# Tuning a minibinder against the Mini-circle protein

Our starting design is a 67-residue helical minibinder that lays its third helix across the Mini-circle protein from Actinomycetes. No binding was measured here: every structure and outcome is a computed prediction.

Target sequence: MTWTTPEVQRPDRTYTADERTALETALDFQRATFLHKCGGLNGEQLVMRPVGRSTLSLLGLARHLAGVERWWFRNHLDGEKDLPWIFFTEDNLEGDFDDGTAESARGDFEIYEREVAAARAAAARHSLDDTFRRPKGQVQDLRCLFLYMTEEYARHNGHADLVREHIDGRTGD

Starting binder: GILEQAIDFLRRHPALFDAVRQTDDENEADELLMHIEYFLKERGVDSEDLPALIAEAFAAYARERGQ

Predicted complex (target, then binder):
């Protein structure tokens, strides 16, 4: 049986919430939207780069977002020591998008899901007012990190919409 | 020391140095700096305030290049 990505249902929207719940729910909705856009595809479909000259693929987006989750939540917010980086090398800084294969797809999505779970756990150890330093030295708090990550996902979910449509015609937000 | 090692890394990767300094895309800059942090740590170059070390190395290398 050929492996395919699981079908993922998005959670119901809420329209009132305290600040922390609203921020967490917004990000989790985007996380679920990404997996929803990837659902029911095999490794060959996940590695397709079907939009013109773009190197975007759904697998590349999963590998990229796994790295972004790990970098901001585990490394910077939570300060996890000795955390090795994933999905790139000095010889290829775009290895997240370039190096995925149909054969690696299952493992790469399992890594993505583990990184999301670890990022949630890291965030849960902090209040919205806890701060960390960004690479350029700016101070950012968890409140703004949730907004930044929601923006990151929303942009890439827009990319995923078009990539998915070109793979099998499936449309929708 | 660790500062000279960070400067040496930038010296050997001038295109990466230039890309960070020239981009007007904050997300691209963050990702490029993420790569620099990773490669420095891989070489044993680390600090309690790694962003400050990297900023100092950028300034020093920029002076070295007459910028």

Along helix 3, the binder's Met34, Glu37 and Tyr38 rest on an aromatic patch formed by target Trp71, Trp85 and Phe88. On either side, binder Asp30 forms a salt bridge with target Arg134, and binder Arg43 with target Glu90. Binder Leu33 and Pro51 meet the target loop around Pro135.

Each round mutates the best design so far, the incumbent, and is judged against it.

## Round 1: M34L+K41A+P51E

Is M34L+K41A+P51E worth making?

Result: Probably not; binding is predicted to fall.

In the incumbent, Met34 lies against target Trp71 and Trp85, Lys41 grazes Asn75, and Pro51 sits on Pro135 and Gly137. The mutant cannot be placed reliably, so disrupted packing is only a plausible explanation.

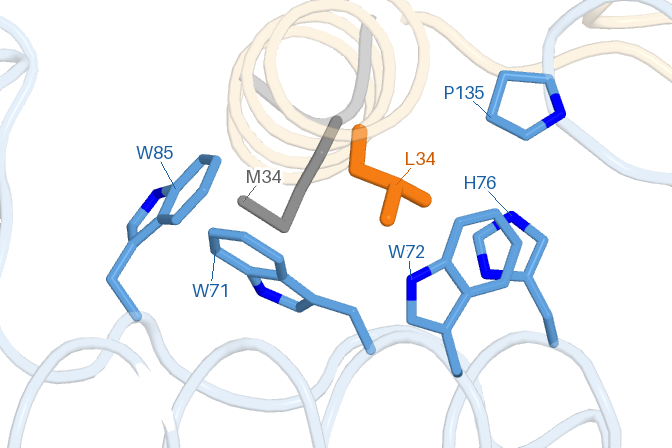
M34L beside target Trp71 and Trp85, with the old side chain gray, the new one orange and target residues blue. These views use one predicted model apiece and draw its polar contacts as dashes; the text counts only contacts that most of the models share.

## Round 2: E26Q

How does E26Q affect the favourability of binding?

Result: It is predicted to stay about the same, and the incumbent remains.

Binder Glu26 only brushes target Gln138, and glutamine is similarly peripheral, skimming Lys136 and Gln138. The charge seems to contribute little in this design.

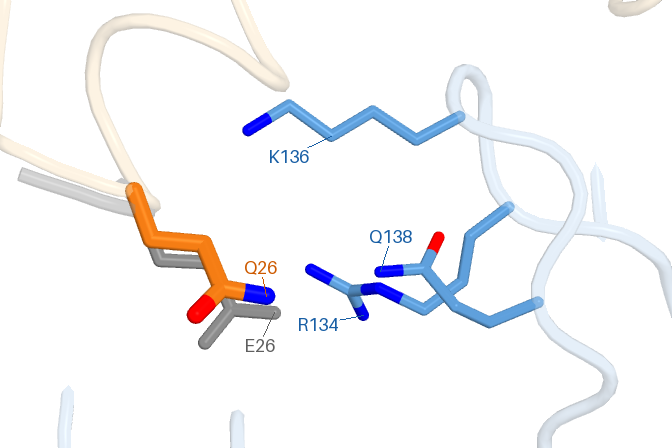
E26Q near target Lys136 and Gln138.

## Round 3: Y38R

What does Y38R do to complex formation?

Result: Complex formation is predicted to be strongly favoured, making this the new incumbent.

Arginine lies on target Trp85 and Phe88, as tyrosine did. Elsewhere, binder Phe9 gains packing with target Leu93 and binder Arg12 pairs with target Glu90, while binder Phe39 leaves Phe88 and Thr89. Arginine's flat, charged end suits aromatic rings, but the gain may also reflect this wider resettling.

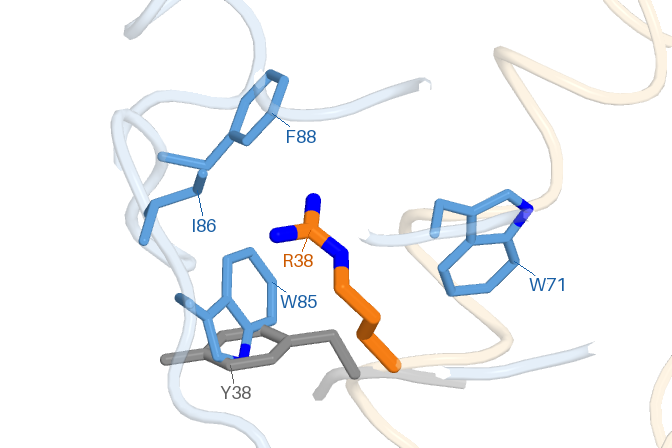
Y38R beside target Trp85 and Phe88.

## Round 4: E31Q

Would E31Q pay off?

Result: Probably not; a large loss of binding is predicted.

Binder Glu31 sits near target Glu152, so removing a negative charge looks attractive on paper. Yet the mutant has no dependable modelled placement, and the contacts do not explain the loss.

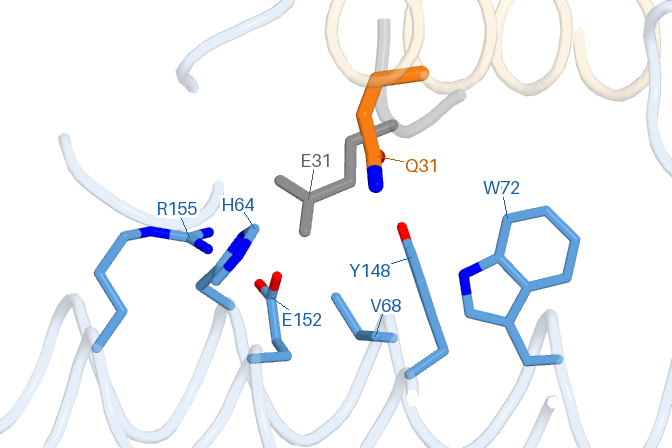
E31Q near target His64, Tyr148 and Glu152.

## Round 5: E37T+E42D+R43K

How does binding respond to E37T+E42D+R43K?

Result: Its predicted favourability drops sharply.

Binder Thr37 still touches target Trp71 but lacks glutamate's hydrogen bond to His76 and its packing against Pro135. Binder Lys43 loses the salt bridge to target Glu90, while Asp42 keeps its hold on target Trp85. Shorter reach at 37 and 43 may be responsible, though the effects cannot be separated.

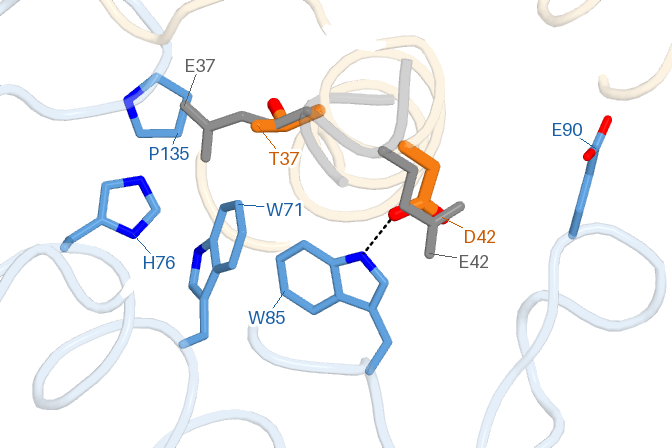
E37T+E42D with target Trp71, His76 and Trp85.

## Round 6: F9K+E31L+K41G

Does F9K+E31L+K41G favour or disfavour the complex?

Result: The complex is predicted to be strongly disfavoured.

Binder position 9 trades packing on target Leu93 for a salt bridge to Glu90, while binder Arg12 and His13 lose their bonds to that residue. Leu31 finds target Val68, but Gly41 gives up a hydrogen bond to target Asn75. The new lysine may simply displace existing partners, and glycine may loosen the helix.

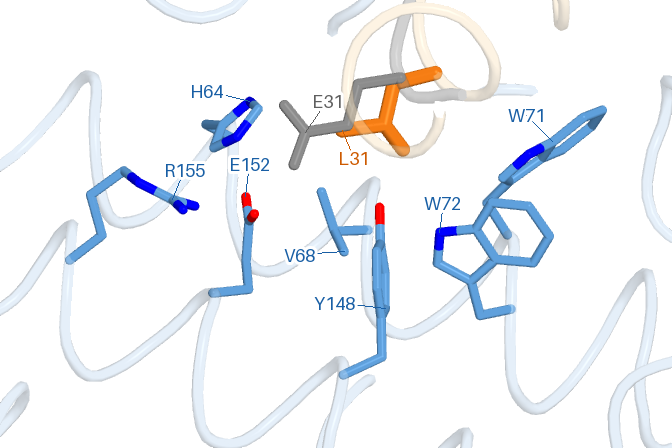
E31L near target Val68 and Glu152.

## Round 7: F9Y+N27D

Is there a case for F9Y+N27D?

Result: Probably not; weaker binding is expected.

Binder Asp27 stays against target Tyr148 and adds a salt bridge to Arg134. Binder Tyr9, however, leaves target Leu93 and hardly reaches Glu90. The lost hydrophobic contact may outweigh the added charge pair.

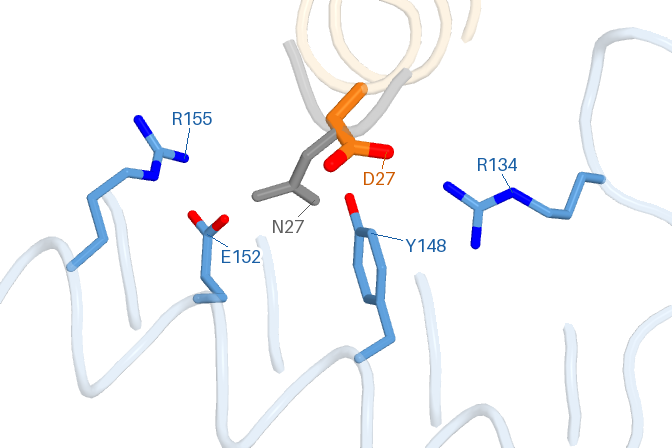
N27D beside target Arg134 and Tyr148.

## Round 8: D30N+E42Q+I54F

What happens to the favourability of binding with D30N+E42Q+I54F?

Result: It falls steeply in the prediction.

Binder Asp30 nestles against target Trp72 and Pro135 and pairs with Arg134, a salt bridge that neutral asparagine cannot make. That makes D30N a suspect, but Glu42 also bonds to target Trp85, and Ile54 grazes Pro135. The mutant's arrangement is too uncertain to say more.

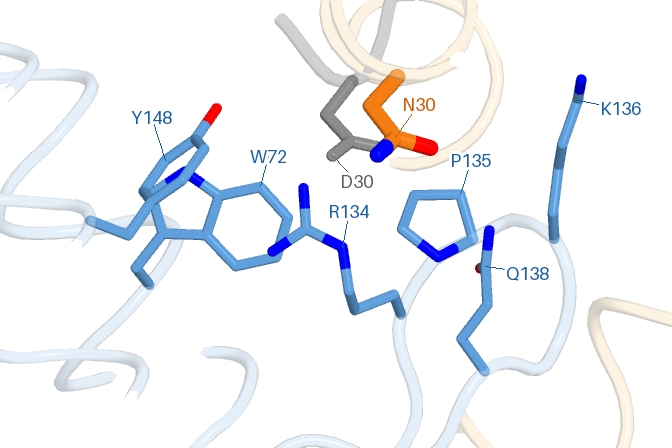
D30N among target Trp72, Arg134 and Pro135.

## Round 9: E31L+R38L

What should we expect for complex formation with E31L+R38L?

Result: It is predicted to be heavily disfavoured.

Leucines replace the binder's acid near target Glu152 and its arginine on target Trp85 and Phe88, and no trustworthy bound structure emerges. Either mutation could be responsible, although every replacement of Glu31 so far accompanies a large loss.

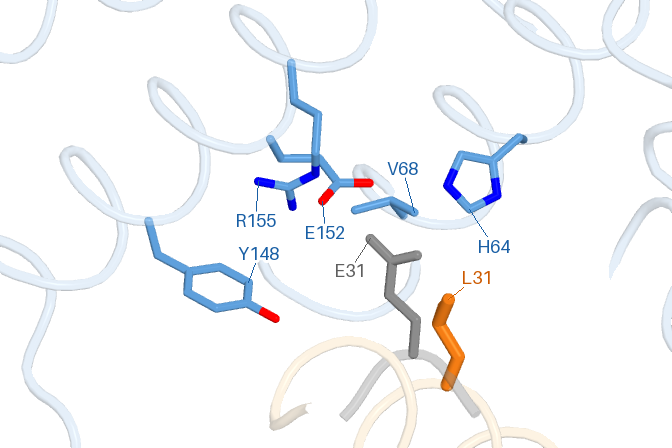
E31L with target His64, Val68 and Glu152.

## Round 10: H35A+E37V+R43H

Is H35A+E37V+R43H a worthwhile change?

Result: Probably not; predicted binding is far weaker.

In the incumbent, His35 touches target Phe88 and bonds to the Leu93 backbone, Glu37 bonds to His76, and Arg43 pairs with Glu90. The smaller replacements probably cannot keep these links, though their positions remain unresolved.

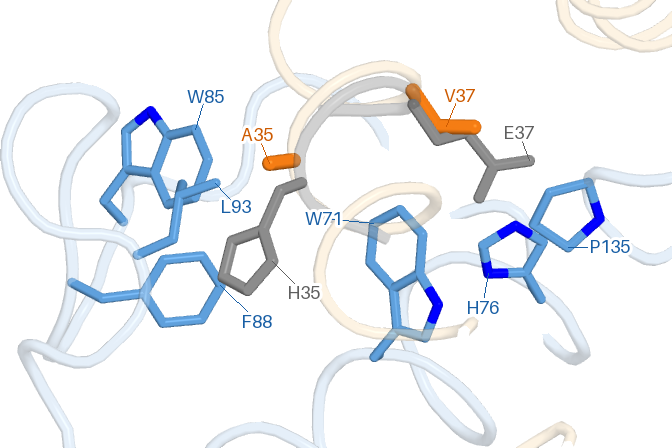
H35A+E37V near target His76, Phe88 and Leu93.

## Round 11: N27T+L33D+P51F

How is binding affected by N27T+L33D+P51F?

Result: Its computed favourability goes down a long way.

Binder Thr27 largely withdraws from target Tyr148, and Phe51 loses proline's contact with target Pro135. Binder Asp33 keeps leucine's neighbours and adds a salt bridge to target Lys136. That bridge apparently cannot offset poorer packing or the cost of taking an acid out of water.

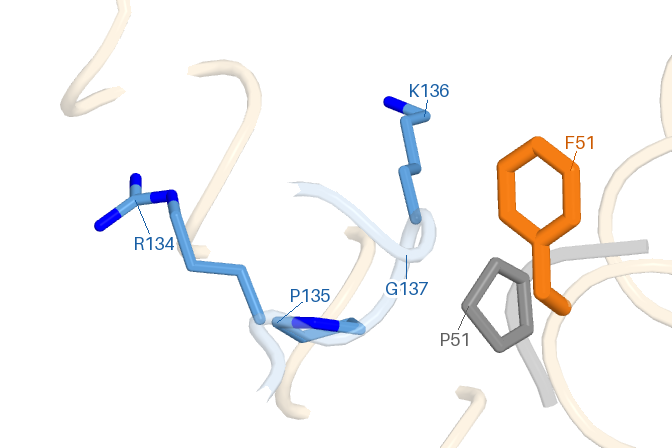
P51F beside target Pro135, Lys136 and Gly137.

## Round 12: L33I+P51W

How does complex formation fare with L33I+P51W?

Result: It is predicted to be disfavoured.

Both new residues still meet target Pro135 and Lys136, and binder Glu26 gains a salt bridge to Lys136, but position 51 loses target Gly137. Compact proline may fit this loop better than a large ring, or isoleucine may suit the helix less well.

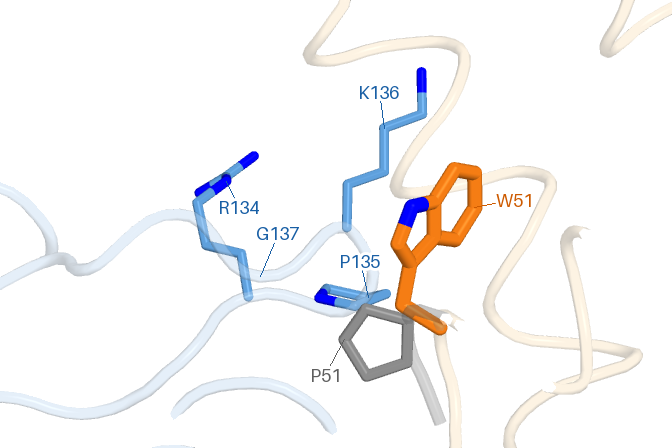
P51W with target Pro135, Lys136 and Gly137.

## Round 13: R38Y+E42A+S47Q

Is R38Y+E42A+S47Q worth a try?

Result: Probably, yes. A gain in binding is predicted, and all three mutations carry forward.

Restored Tyr38 contacts target Trp71 and Pro84 as well as Trp85 and Phe88. Binder Ala42 gives up a hydrogen bond to Trp85 but removes a negative charge near target Glu90. Binder Gln47 bonds to target His76, where serine had no stable partner.

Since tyrosine lost to arginine in round 3, its success here probably depends on E42A, S47Q or both.

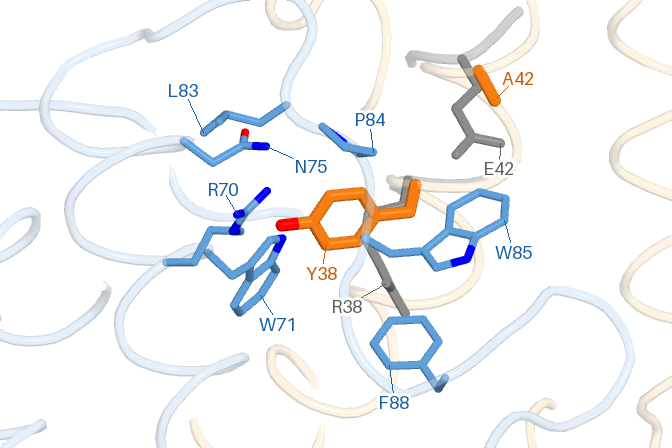
R38Y+E42A among target Trp71, Pro84, Trp85 and Phe88.

## Round 14: E26L+Y38K

What does E26L+Y38K do to the favourability of binding?

Result: It is predicted to drop greatly.

In this incumbent Glu26 pairs with target Lys136, and leucine loses that contact. Binder Lys38 keeps target Trp71 and Trp85 but not Pro84 or Phe88, and the bridge from binder Arg12 to target Glu90 disappears. Lysine lacks the flat face that tyrosine and arginine share, which may contribute.

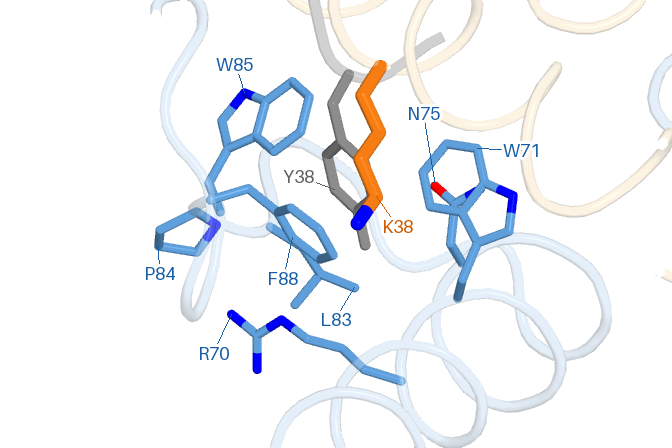
Y38K near target Trp71, Trp85 and Phe88.

## Round 15: A62G

What is the effect of A62G on complex formation?

Result: It is predicted to be essentially unaffected, so the incumbent stays.

Neither alanine nor glycine at this spot in binder helix 4 makes lasting contact with the target, which probably explains the indifference.

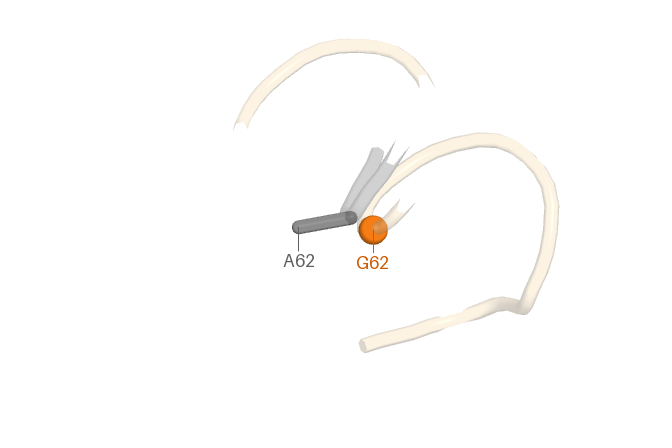
A62G, with no target residue close enough to draw.

## Round 16: E26D+N27F

Would the binder benefit from E26D+N27F?

Result: Probably, yes. Stronger binding is predicted, and both mutations are kept.

Binder Asp26 preserves the salt bridge to target Lys136. Phe27 gives up asparagine's hydrogen bond to target Arg134 but rests on Trp72 as well as Tyr148, and binder Gln47 gains a bond to target Asn75. Added aromatic packing is a plausible cause, though neither mutation is tested alone.

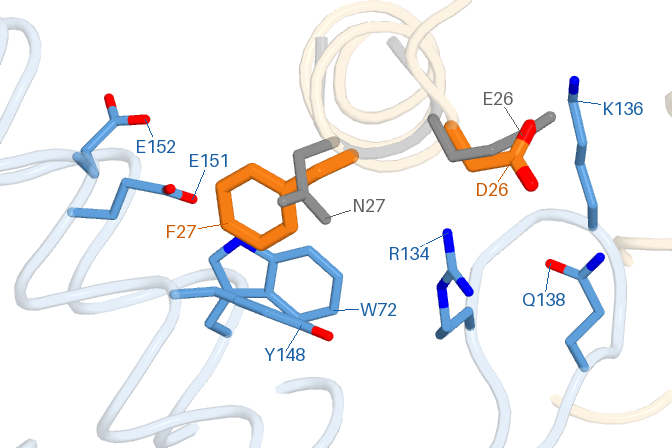
E26D+N27F beside target Trp72, Lys136 and Tyr148.

## The best design

The round 16 design is the best overall, with far better predicted binding than the start and a confidently modelled interface. Its net changes are E26D+N27F+E42A+S47Q.

Final binder: GILEQAIDFLRRHPALFDAVRQTDDDFEADELLMHIEYFLKARGVDQEDLPALIAEAFAAYARERGQ

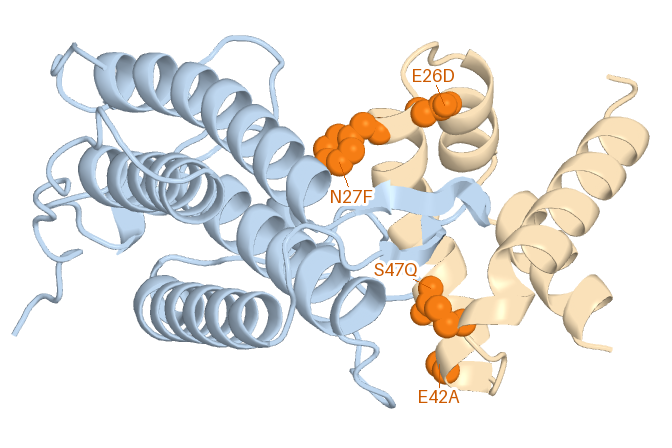
The whole final complex, target pale blue and binder pale orange, with side chains that differ from the start as orange spheres.

## What this target wants

The predictions favour a helix that covers the target's aromatic residues: binder Phe27 on Trp72 and Tyr148, with Met34, His35 and Tyr38 across Trp71, Trp85 and Phe88. Position 38 appears to need a flat group, tyrosine or arginine depending on its neighbours. Binder Leu33 and Pro51 suit the target's Pro135 loop, and Phe9 suits target Leu93.

Around that core, they favour complementary polar groups: binder acids at 26 and 30 for target Lys136 and Arg134, arginines at 12 and 43 for target Glu90, and binder Glu37, Lys41 and Gln47 for target Asn75 and His76. A small, neutral residue fits at 42.

They argue against replacing binder Glu31, despite its acidic neighbour. More tentatively, because these mutations come in groups, they discourage shortening 37 and 43, neutralising 30, putting bulk or charge at 51, and buying a salt bridge at the expense of existing packing.